The target was a bacterial GIY-YIG domain-containing protein.

Target sequence: MVSTAKPESSWFVYILQCCDNTLYTGITTDIDRRVREHNSSTTGSKYTKSRRPVKLVYQENAPSRSAAAAREFQIKQLDRIDKKKLITKNPA

Starting antibody Fv, with VH and VL each numbered sequentially: VH: EVQLVQSGAEVKKPGSSVKVSCKASGGTFSMDVISWVRQAPGQGLEWMGVILVGLDVPDYAQKFQGRVTITADESTSTAYMELSSLRSEDTAVYYCARLEIGAYGSYLDYWGQGTLVTVSS VL: NFMLTQPHSVSESPGKTVTISCTRSSGSIGGNYVQWYQQRPGSAPTTVIYRNNERPSGVPDRFSGSIDSSSNSASLTISGLKTEDEADYYCQSGEGGIYPIVFGGGTKLTVL

Predicted complex (target, then binder):
């Protein structure tokens, strides 16, 4: 039996690099599942579906869905330079 | 299948610089994350830094900050690591490796063959 | 800002089982995935375990990984030991993010 010992699930805010080097921000409770969905499922985002493959480049925890959504909104307001700075700060 | 092929061995004098190349094939280079790891003779593995190629975002281990520069050239699918102000302690095999980013951690899934850099007077 | 400590060397006979430990100095071992790399003399490292207990394609199932929260350690277990398994083994983990990458000091496995 193969098992992954994942840390306790919570809400995450994440950034994907798309194949055109644009950046997509989203929220989820399961980053690995969501990245797979973005790359291969009809349940992915319209934005990322046309820009596959996509790759995780940033994640951070949020204490709730509403906190994740608020943080997602803040990150989406950043320009590309500030998003790249966020990515390089070695986020958790 | 991803392959990473590195430049050949180099002999350098103290105080000089070395620039090691790492040519990638078998994937989409702009989506690659290339890490550099060195190994002194008889010693363990030491992480030096990384570049997110398509984003042109490098990051460096604290020990090497200020002496190492990691770059990439998408037109040739080649990453570079340059180490300046070389000392005899920098004698090592330098590896490039592709970093697979995942939730709760990242790992190196493909390694270059290594480049021996010898620093001697 | 943590260290991963491995025994300097281990030895065991062909056909037997060996376990190599990797102890984390601060923070929980379970907070980040642990990887294991094999390096034969004169060769580049290769990945034998990732995400605590996953095997890349081509790695035999006699290689396995585990986590022990009580000792704050990870382990690589190699059963049915073969002479070709003689190599240096490194564990690797991180701290809360995508970077940095921290390696253990390495363990020399001798197959006698």
């Amino acid at each position: 039996m193969v098992s992954t010992a994942k840390p306790e699930s919570s809400w995450f805010v994440y950034i994907l690099q798309c194949c055109d080097n644009t950046l997509y921000t989203g929220i989820t409770t399961d980053i690995d599942r969501r990245v797979r969905e973005h790359n291969s499922s009809t349940t992915g985002s319209k934005y990322t579906k046309s820009r596959r493959p996509v790759k995780l480049v940033y994640q951070e925890n949020a204490p709730s869905r509403s906190a994740a959504a608020a943080r997602e909104f803040q990150i989406k307001q950043l320009d590309r330079i500030d998003k790249k700075k966020l990515i390089t700060k070695n986020p958790a | 299948e991803v392959q990473l092929v590195q430049s050949g061995a180099e002999v350098k004098k103290p105080g000089s610089s070395v620039k090691v190349s790492c040519k990638a094939s078998g994937g989409t280079f702009s989506m690659d994350v290339i890490s550099w790891v060195r190994q002194a003779p008889g010693q363990g593995l030491e992480w030096m830094g990384v570049i997110l190629v398509g984003l042109d975002v490098p990051d460096y281990a604290q020990k090497f900050q200020g002496r190492v520069t990691i770059t990439a050239d998408e037109s040739t699918s080649t990453a570079y690591m340059e180490l300046s102000s070389l000392r005899s302690e920098d004698t090592a095999v330098y590896y490039c490796a592709r970093l697979e980013i995942g939730a709760y951690g990242s790992y190196l899934d493909y390694w270059g063959q290594g480049t021996l850099v010898t620093v001697s007077s | 800002n943590f260290m991963l400590t491995q025994p300097h060397s281990v030895s065991e006979s062909p056909g037997k089982t060996v376990t190599i430990s990797c102890t984390r100095s601060s923070g929980s071992i379970g907070g980040n995935y642990v990887q294991w790399y094999q390096q034969r003399p004169g060769s580049a490292p290769t990945t034998v375990i990732y995400r605590n207990n996953e095997r890349p394609s081509g790695v035999p199932d006699r290689f396995s990984g585990s986590i022990d929260s009580s000792s704050n350690s990870a382990s690589l277990t190699i059963s049915g030991l073969k002479t070709e398994d003689e190599a240096d083994y490194y564990c690797q983990s991180g701290e809360g993010g995508i970077y940095p990458i921290v390696f253990g000091g390495g363990t020399k496995l001798t197959v006698l």

All structures and effects on binding described here were computed predictions, presumably reasonable but never measured.

## Variant 1: VH V33N

VH Val33, in CDR-H1, made only marginal contact with target Lys55. Versus the starting design, V33N was predicted to bind much better, and it became the parent for further changes. VH Asn33 also only grazed Lys55, while VH Tyr104 lost its packing against target Pro7. A polar amide may suit the surroundings of a lysine better than valine does, but the contacts did not explain so large a gain.

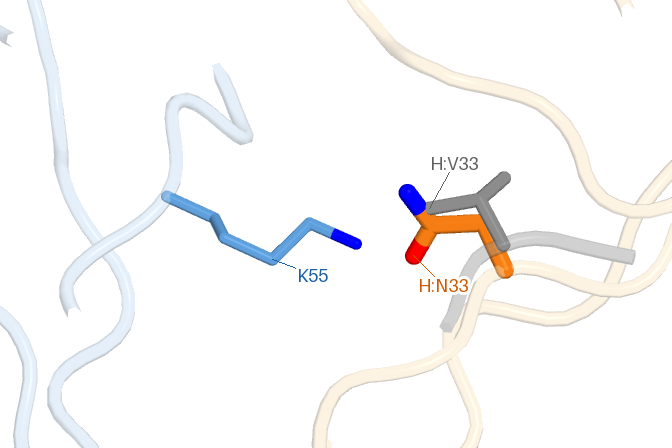
VH V33N beside target Lys55, with the old side chain in gray, the new one in orange and the target residue in blue. These views use one predicted model apiece and draw its polar contacts as dashes; a bond that most other predictions lack is treated as absent in the text.

## Variant 2: VH A103P and VL N52E

VH Ala103 in CDR-H3 rested against target Ile31, and VL Asn52 in CDR-L2 brushed target Ser3. The variant was predicted to bind more strongly, and both changes were carried forward. VH Pro103 packed against target Ile31 and Asp32, whereas VL Glu52 had no lasting contact. Proline may have added surface and stiffened the loop, although neither change was tested alone.

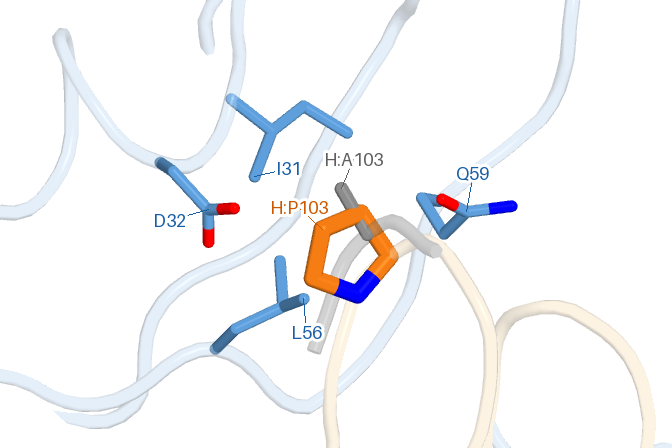
VH A103P with target Ile31, Asp32, Leu56 and Gln59.

## Variant 3: VH M31A and D59Q

VH Met31 in CDR-H1 lay against target Gln17, Cys18, Val54 and Lys55, with a backbone hydrogen bond to Lys55. VH Asp59 in CDR-H2 contacted target Thr88 and hydrogen-bonded to Asn90 and the Lys89 backbone. For predicted binding, the pair was strongly detrimental. The variant could not be placed reliably on the target. Loss of the broad methionine packing was a plausible cause, but removal of the aspartate's charge may also have mattered.

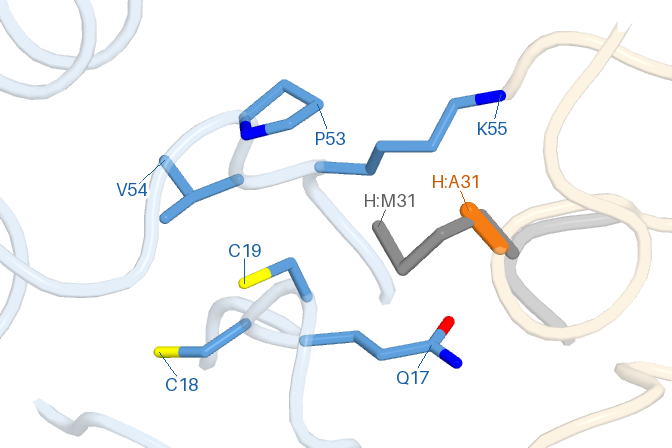
VH M31A with target Gln17, Cys18, Val54, Lys55 and their neighbors.

## Variant 4: VL R51S

VL Arg51 in CDR-L2 formed a salt bridge with target Asp32. Versus the parent, R51S was predicted to bind much worse. The serine had no stable contact, and the hydrogen bond from VL Tyr33 to Asp32 also disappeared. New contacts from VH Gly54 and Leu55 to target Asn21 did not compensate. This single change suggested that the acidic Asp32 needs a long, positively charged partner.

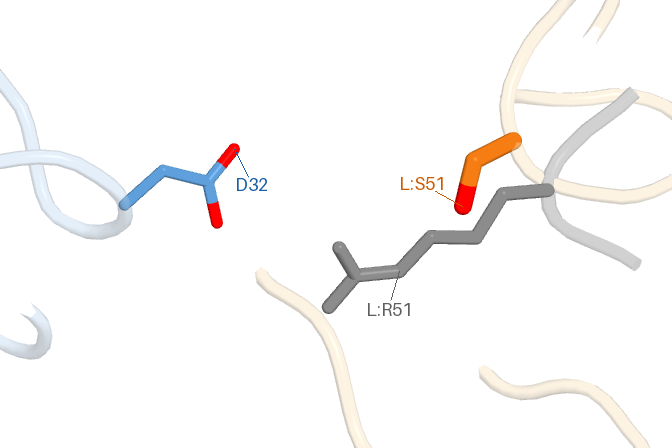
VL R51S with target Asp32.

## Variant 5: VH Y104I and VL R51E

VH Tyr104 in CDR-H3 lightly touched target Phe12 and Asp32, the salt-bridge partner of VL Arg51. The variant was expected to bind far less strongly than the parent. Neither new side chain held a contact, the binder shifted, and VL Tyr33 lost its hydrogen bond to target Asp32. Removing the salt bridge could have been enough, as with R51S, and repulsion between the acids may have added to the cost.

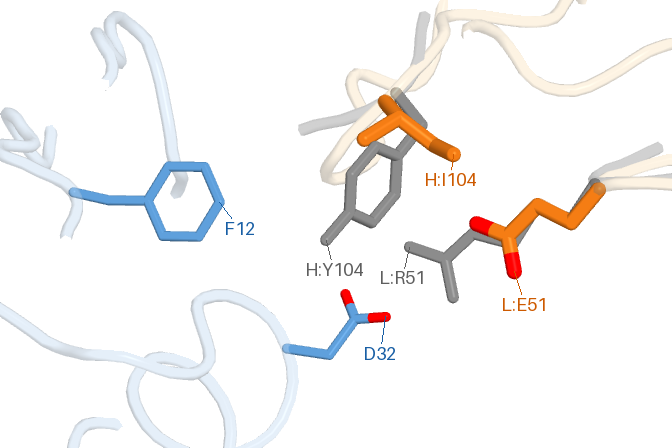
VH Y104I and VL R51E with target Phe12 and Asp32.

## Variant 6: VH S30L and G102E

VH Ser30 in CDR-H1 made a backbone hydrogen bond to target Gln17, and VH Gly102 in CDR-H3 grazed target Leu56. For modelled binding, these changes were highly detrimental. VH Leu30 kept the backbone bond, but VH Glu102 put a negative charge near target Asp32. That repulsion was the likelier cause, and gains elsewhere, including a salt bridge from VL Glu52 to target Lys6, did not offset the loss.

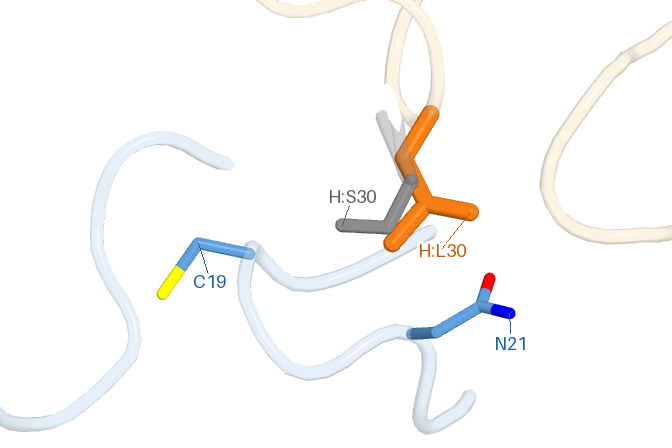
VH S30L with target Cys19 and Asn21.

## Variant 7: VH L55V and P103H

VH Leu55 in CDR-H2 contacted target Gln17, Leu23 and Val57 and made a backbone hydrogen bond to Lys84, while VH Pro103 lay against target Ile31 and Asp32. Compared with the parent, the pair was predicted to bind worse. VH Val55 reached only Gln17. VH His103 packed against target Phe12 and Ile31 and hydrogen-bonded to Gln59. VH Asp56 gained a salt bridge to target Lys84, but VL Tyr33 lost its bond to target Asp32. Valine may have been too short for its site, though the histidine could share responsibility.

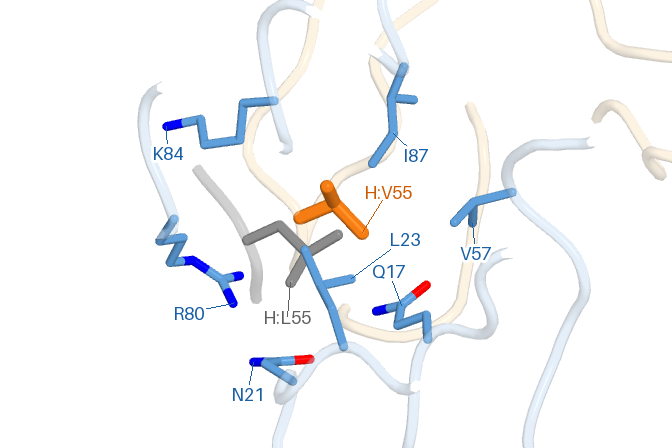
VH L55V among target residues including Gln17, Leu23, Val57 and Lys84.

## Variant 8: VH V57L and VL I98L

VH Val57 in CDR-H2 packed against target Lys84, and VL Ile98 in CDR-L3 just reached target Ile87. The variant was predicted to bind more strongly and became the new parent. VH Leu57 covered target Lys84, Ile87 and Thr88, while VL Leu98 remained marginal. VH Gly54 gained a backbone hydrogen bond to target Asn21, and VL Tyr99 settled against target Asn90. Leucine's longer reach along the target helix was the likeliest explanation, although V57L was not isolated.

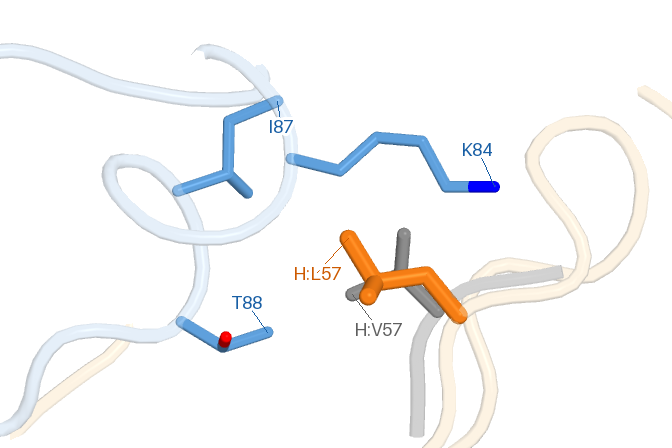
VH V57L with target Lys84, Ile87 and Thr88.

## Variant 9: VH D56I and L57A

In CDR-H2, VH Asp56 skimmed target Lys84, and VH Leu57 spanned target Lys84, Ile87 and Thr88. The computed effect on binding was strongly detrimental. VH Ile56 made a backbone hydrogen bond to Lys84, but VH Ala57 scarcely reached the helix, and VH Gly54 lost its bond to target Asn21. Alanine probably left the helical surface uncovered, and the loss of an acid near Lys84 may have contributed.

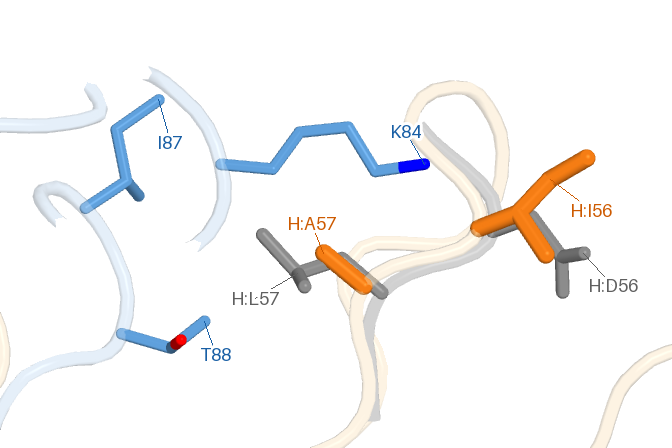
VH L57A and D56I with target Lys84, Ile87 and Thr88.

## Variant 10: VH L55F

In this parent, VH Leu55 packed against target Gln17 and Leu23 and made a backbone hydrogen bond to Lys84. Versus the parent, L55F was predicted to bind much worse. The phenylalanine kept those contacts and added packing against target Arg80 and Lys84, but VH Leu52 lost its contact with target Val57. The rigid ring may have been too bulky to fit without disturbing its neighbors.

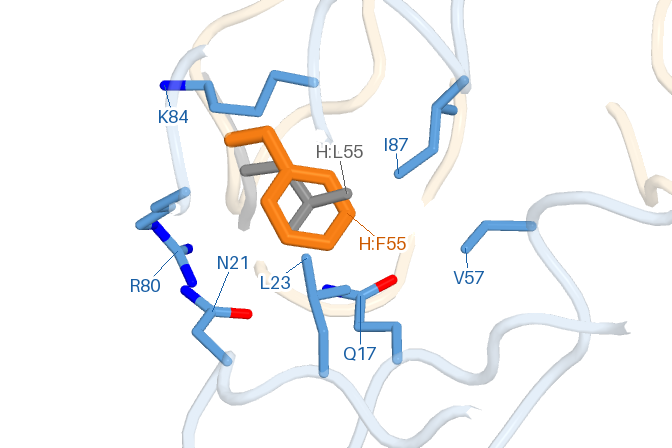
VH L55F among target residues including Gln17, Leu23, Val57, Arg80 and Lys84.

## Variant 11: VH G54I and Y104R

VH Gly54 in CDR-H2 made a backbone hydrogen bond to target Asn21, and VH Tyr104 now rested on target Phe12. The variant was expected to bind much less strongly. VH Ile54 kept the bond and packed against target Gln17 and Asn21, whereas VH Arg104 found no steady partner. VH Ser30 lost its bond to target Gln17, VH Met31 traded target Val54 for Cys19, and VH Arg98 approached the like-charged target Lys55. Crowding near CDR-H1 and the lost aromatic contact were both plausible causes.

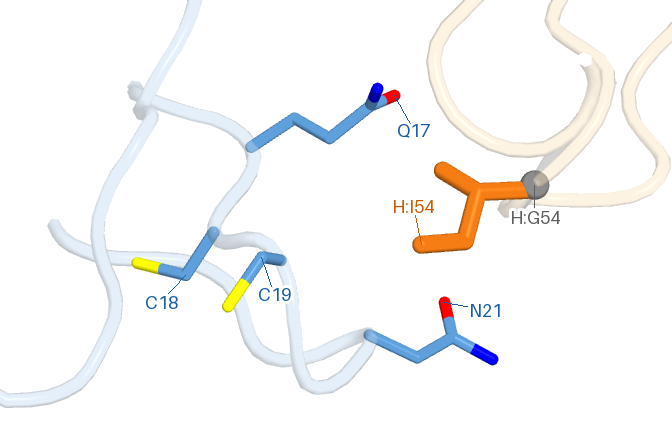
VH G54I with target Gln17, Cys18, Cys19 and Asn21.

## Variant 12: VH L55M and D59S

VH Leu55 sat against target Gln17 and Leu23, and VH Asp59 against target Thr88. For predicted binding, the pair was about neutral, and the parent was retained. VH Met55 preserved the leucine's contacts and added packing against target Lys84 and Ile87, while VH Ser59 still met Thr88. Flexible methionine probably adapted to the site in a way that phenylalanine could not, and the charge at VH 59 appeared dispensable in this combination.

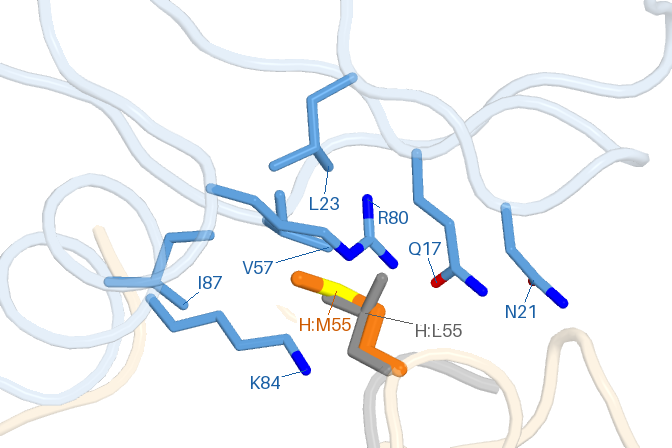
VH L55M among target residues including Gln17, Leu23, Lys84 and Ile87.

## Variant 13: VH L55H and D59H

Histidine replaced both VH Leu55, which touched target Gln17 and Leu23, and VH Asp59, which touched target Thr88. Relative to the parent, the variant was predicted to bind much worse. No dependable arrangement of the complex emerged, so new contacts could not be assigned. A rigid, polar ring at VH 55 may have been a poor match for target Leu23, but its effect could not be separated from that of D59H.

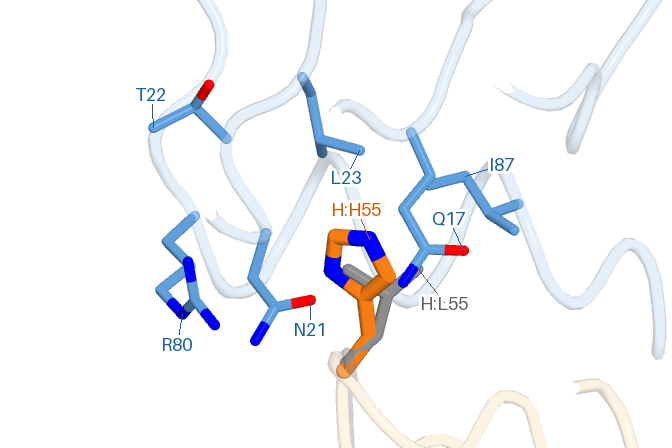
VH L55H among target residues including Gln17, Asn21, Leu23 and Ile87.

## Variant 14: VH D56S and Y104V

VH Asp56 made slight contact with target Lys84, and VH Tyr104 packed against target Phe12. The variant was computed to bind far less strongly. VH Ser56 had no persistent contact, and VH Val104 only brushed target Gln59. Valine was probably too small to replace the contact between aromatic rings, although removing a negative charge near Lys84 could also have been costly.

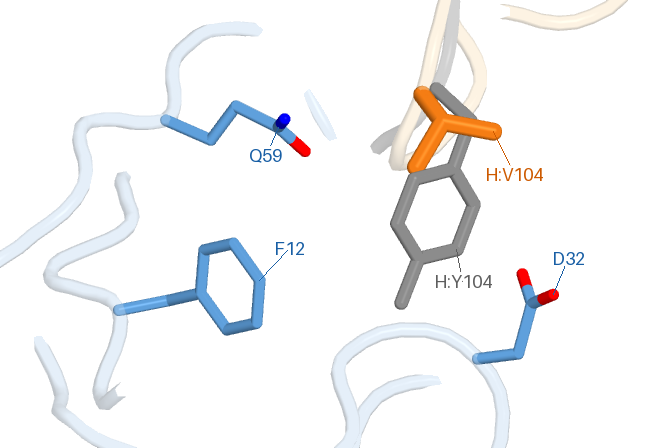
VH Y104V with target Phe12, Asp32 and Gln59.

## Variant 15: VH D56P and VL Y33R

VH Asp56 grazed target Lys84, and VL Tyr33 in CDR-L1 lightly touched target Asp32. For binding to the target, the changes were predicted to be strongly detrimental. VH Pro56 and Leu55 gained backbone hydrogen bonds to target Lys84 and Arg80, respectively. VL Arg33 formed no lasting contact, even with Asp32, and VL Tyr99 lost its packing against target Asn90. Proline may have constrained CDR-H2 unfavorably, but the contacts offered no clear explanation.

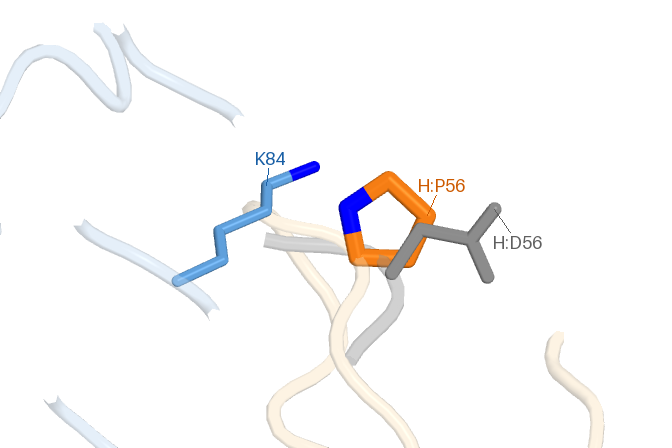
VH D56P with target Lys84.

## Variant 16: VH M31N and VL Y99R

VH Met31 packed against target Gln17, Cys18, Val54 and Lys55, and VL Tyr99 in CDR-L3 against target Asn90. Versus the parent, the pair was predicted to bind much worse. VH Asn31 retained only the backbone hydrogen bond to Lys55, while VL Arg99 still contacted Asn90. Together with the variant containing M31A, this pointed to a need for a long, nonpolar side chain at VH 31.

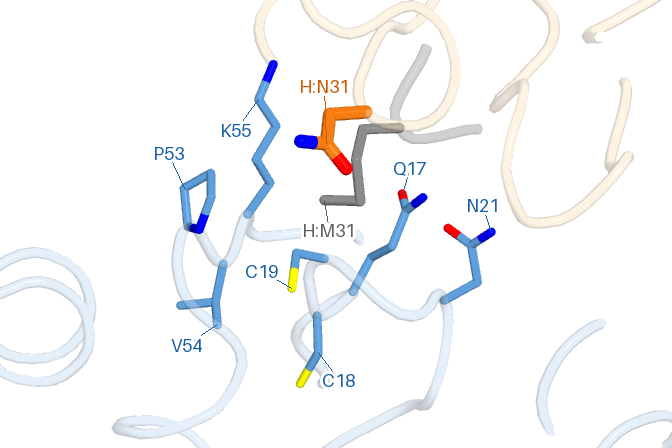
VH M31N among target residues including Gln17, Cys18, Val54 and Lys55.

## Variant 17: VH G54E and L57N

VH Gly54 made a backbone hydrogen bond to target Asn21, and VH Leu57 lay along target Lys84, Ile87 and Thr88. The variant was expected to bind much less strongly. Its position on the target was too uncertain to assign contacts. Glutamate may have crowded the glycine's site, and polar asparagine was probably a poor substitute for leucine beside Ile87.

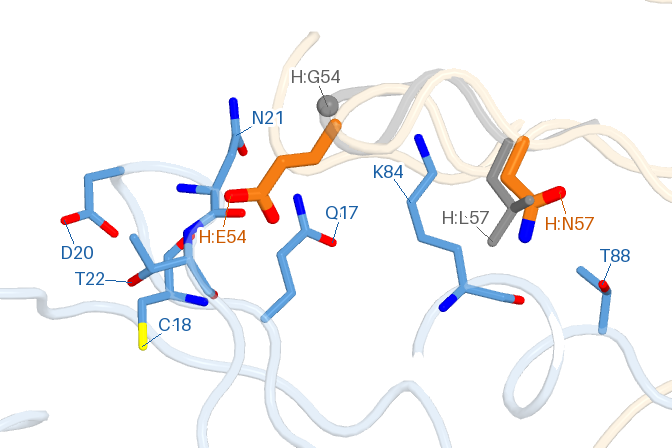
VH L57N and G54E, laid onto the parent's pose, with target residues including Gln17, Asp20, Asn21, Lys84 and Thr88.

## Variant 18: VH L57F and VL G96V

VH Leu57 covered target Lys84, Ile87 and Thr88, and VL Gly96 in CDR-L3 made a backbone hydrogen bond to target Gln59. For modelled binding, the pair was detrimental. The binder shifted, VH Phe57 contacted only Lys84 and Ile87, and VL Val96 made its backbone bond to target Lys89 instead. VH Leu55 lost its bond to target Lys84, and VL Tyr99 its packing against target Asn90. Added bulk at either position could have displaced the loops.

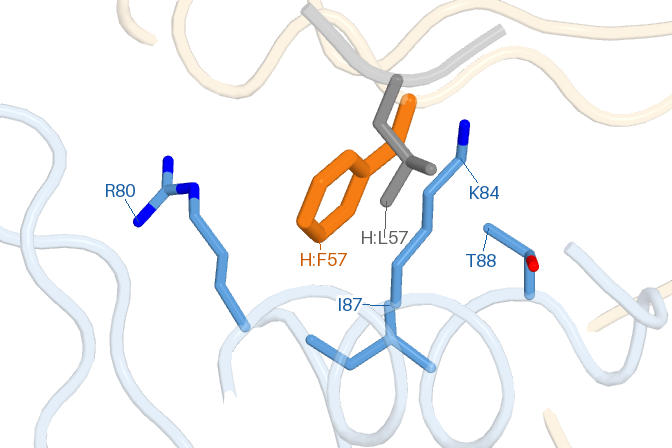
VH L57F with target Arg80, Lys84, Ile87 and Thr88.

## Final design

Variant 8 was the best overall, carrying VH V33N, V57L and A103P with VL N52E and I98L. It was predicted to bind much better than the starting design, and its interface was modelled with confidence.

Final sequence: VH: EVQLVQSGAEVKKPGSSVKVSCKASGGTFSMDNISWVRQAPGQGLEWMGVILVGLDLPDYAQKFQGRVTITADESTSTAYMELSSLRSEDTAVYYCARLEIGPYGSYLDYWGQGTLVTVSS VL: NFMLTQPHSVSESPGKTVTISCTRSSGSIGGNYVQWYQQRPGSAPTTVIYRENERPSGVPDRFSGSIDSSSNSASLTISGLKTEDEADYYCQSGEGGLYPIVFGGGTKLTVL

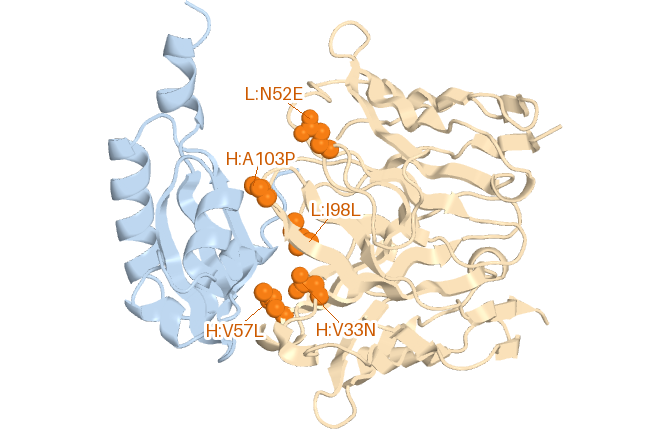
The whole final complex, with the target in pale blue, the binder in pale orange and the side chains that differ from the start as orange spheres.

## What the predictions favored

The clearest evidence came from single changes. The predictions favored arginine at VL 51, paired with target Asp32, and asparagine over valine at VH 33, for reasons the contacts did not reveal. At VH 55, facing target Gln17 and Leu23, they favored leucine over phenylalanine. Paired changes suggested that methionine was also tolerated there, unlike valine or histidine.

The other preferences rested on paired changes and were less certain. The predictions favored methionine at VH 31, across the target strands bearing Gln17, Cys18, Val54 and Lys55, and leucine at VH 57, along the target helix bearing Lys84, Ile87 and Thr88. In CDR-H3, they favored proline at VH 103 against target Ile31 and the aromatic tyrosine at VH 104 against target Phe12. VH Leu52 and Ile101 supplied further nonpolar packing in the region of target Leu56 and Val57, but were never varied.

The predictions argued against removing the positive charge beside target Asp32 or adding an acid there, shortening the nonpolar side chains at VH 31, 55 and 57, and placing rings at VH 55 or 57. Every variant that replaced VH Gly54, VH Asp56 or VL Gly96 also fared worse, though always alongside another change. Extra contacts alone did not ensure better predicted binding, and the favored side chains were those that fitted their sites while leaving the main neighboring interactions intact.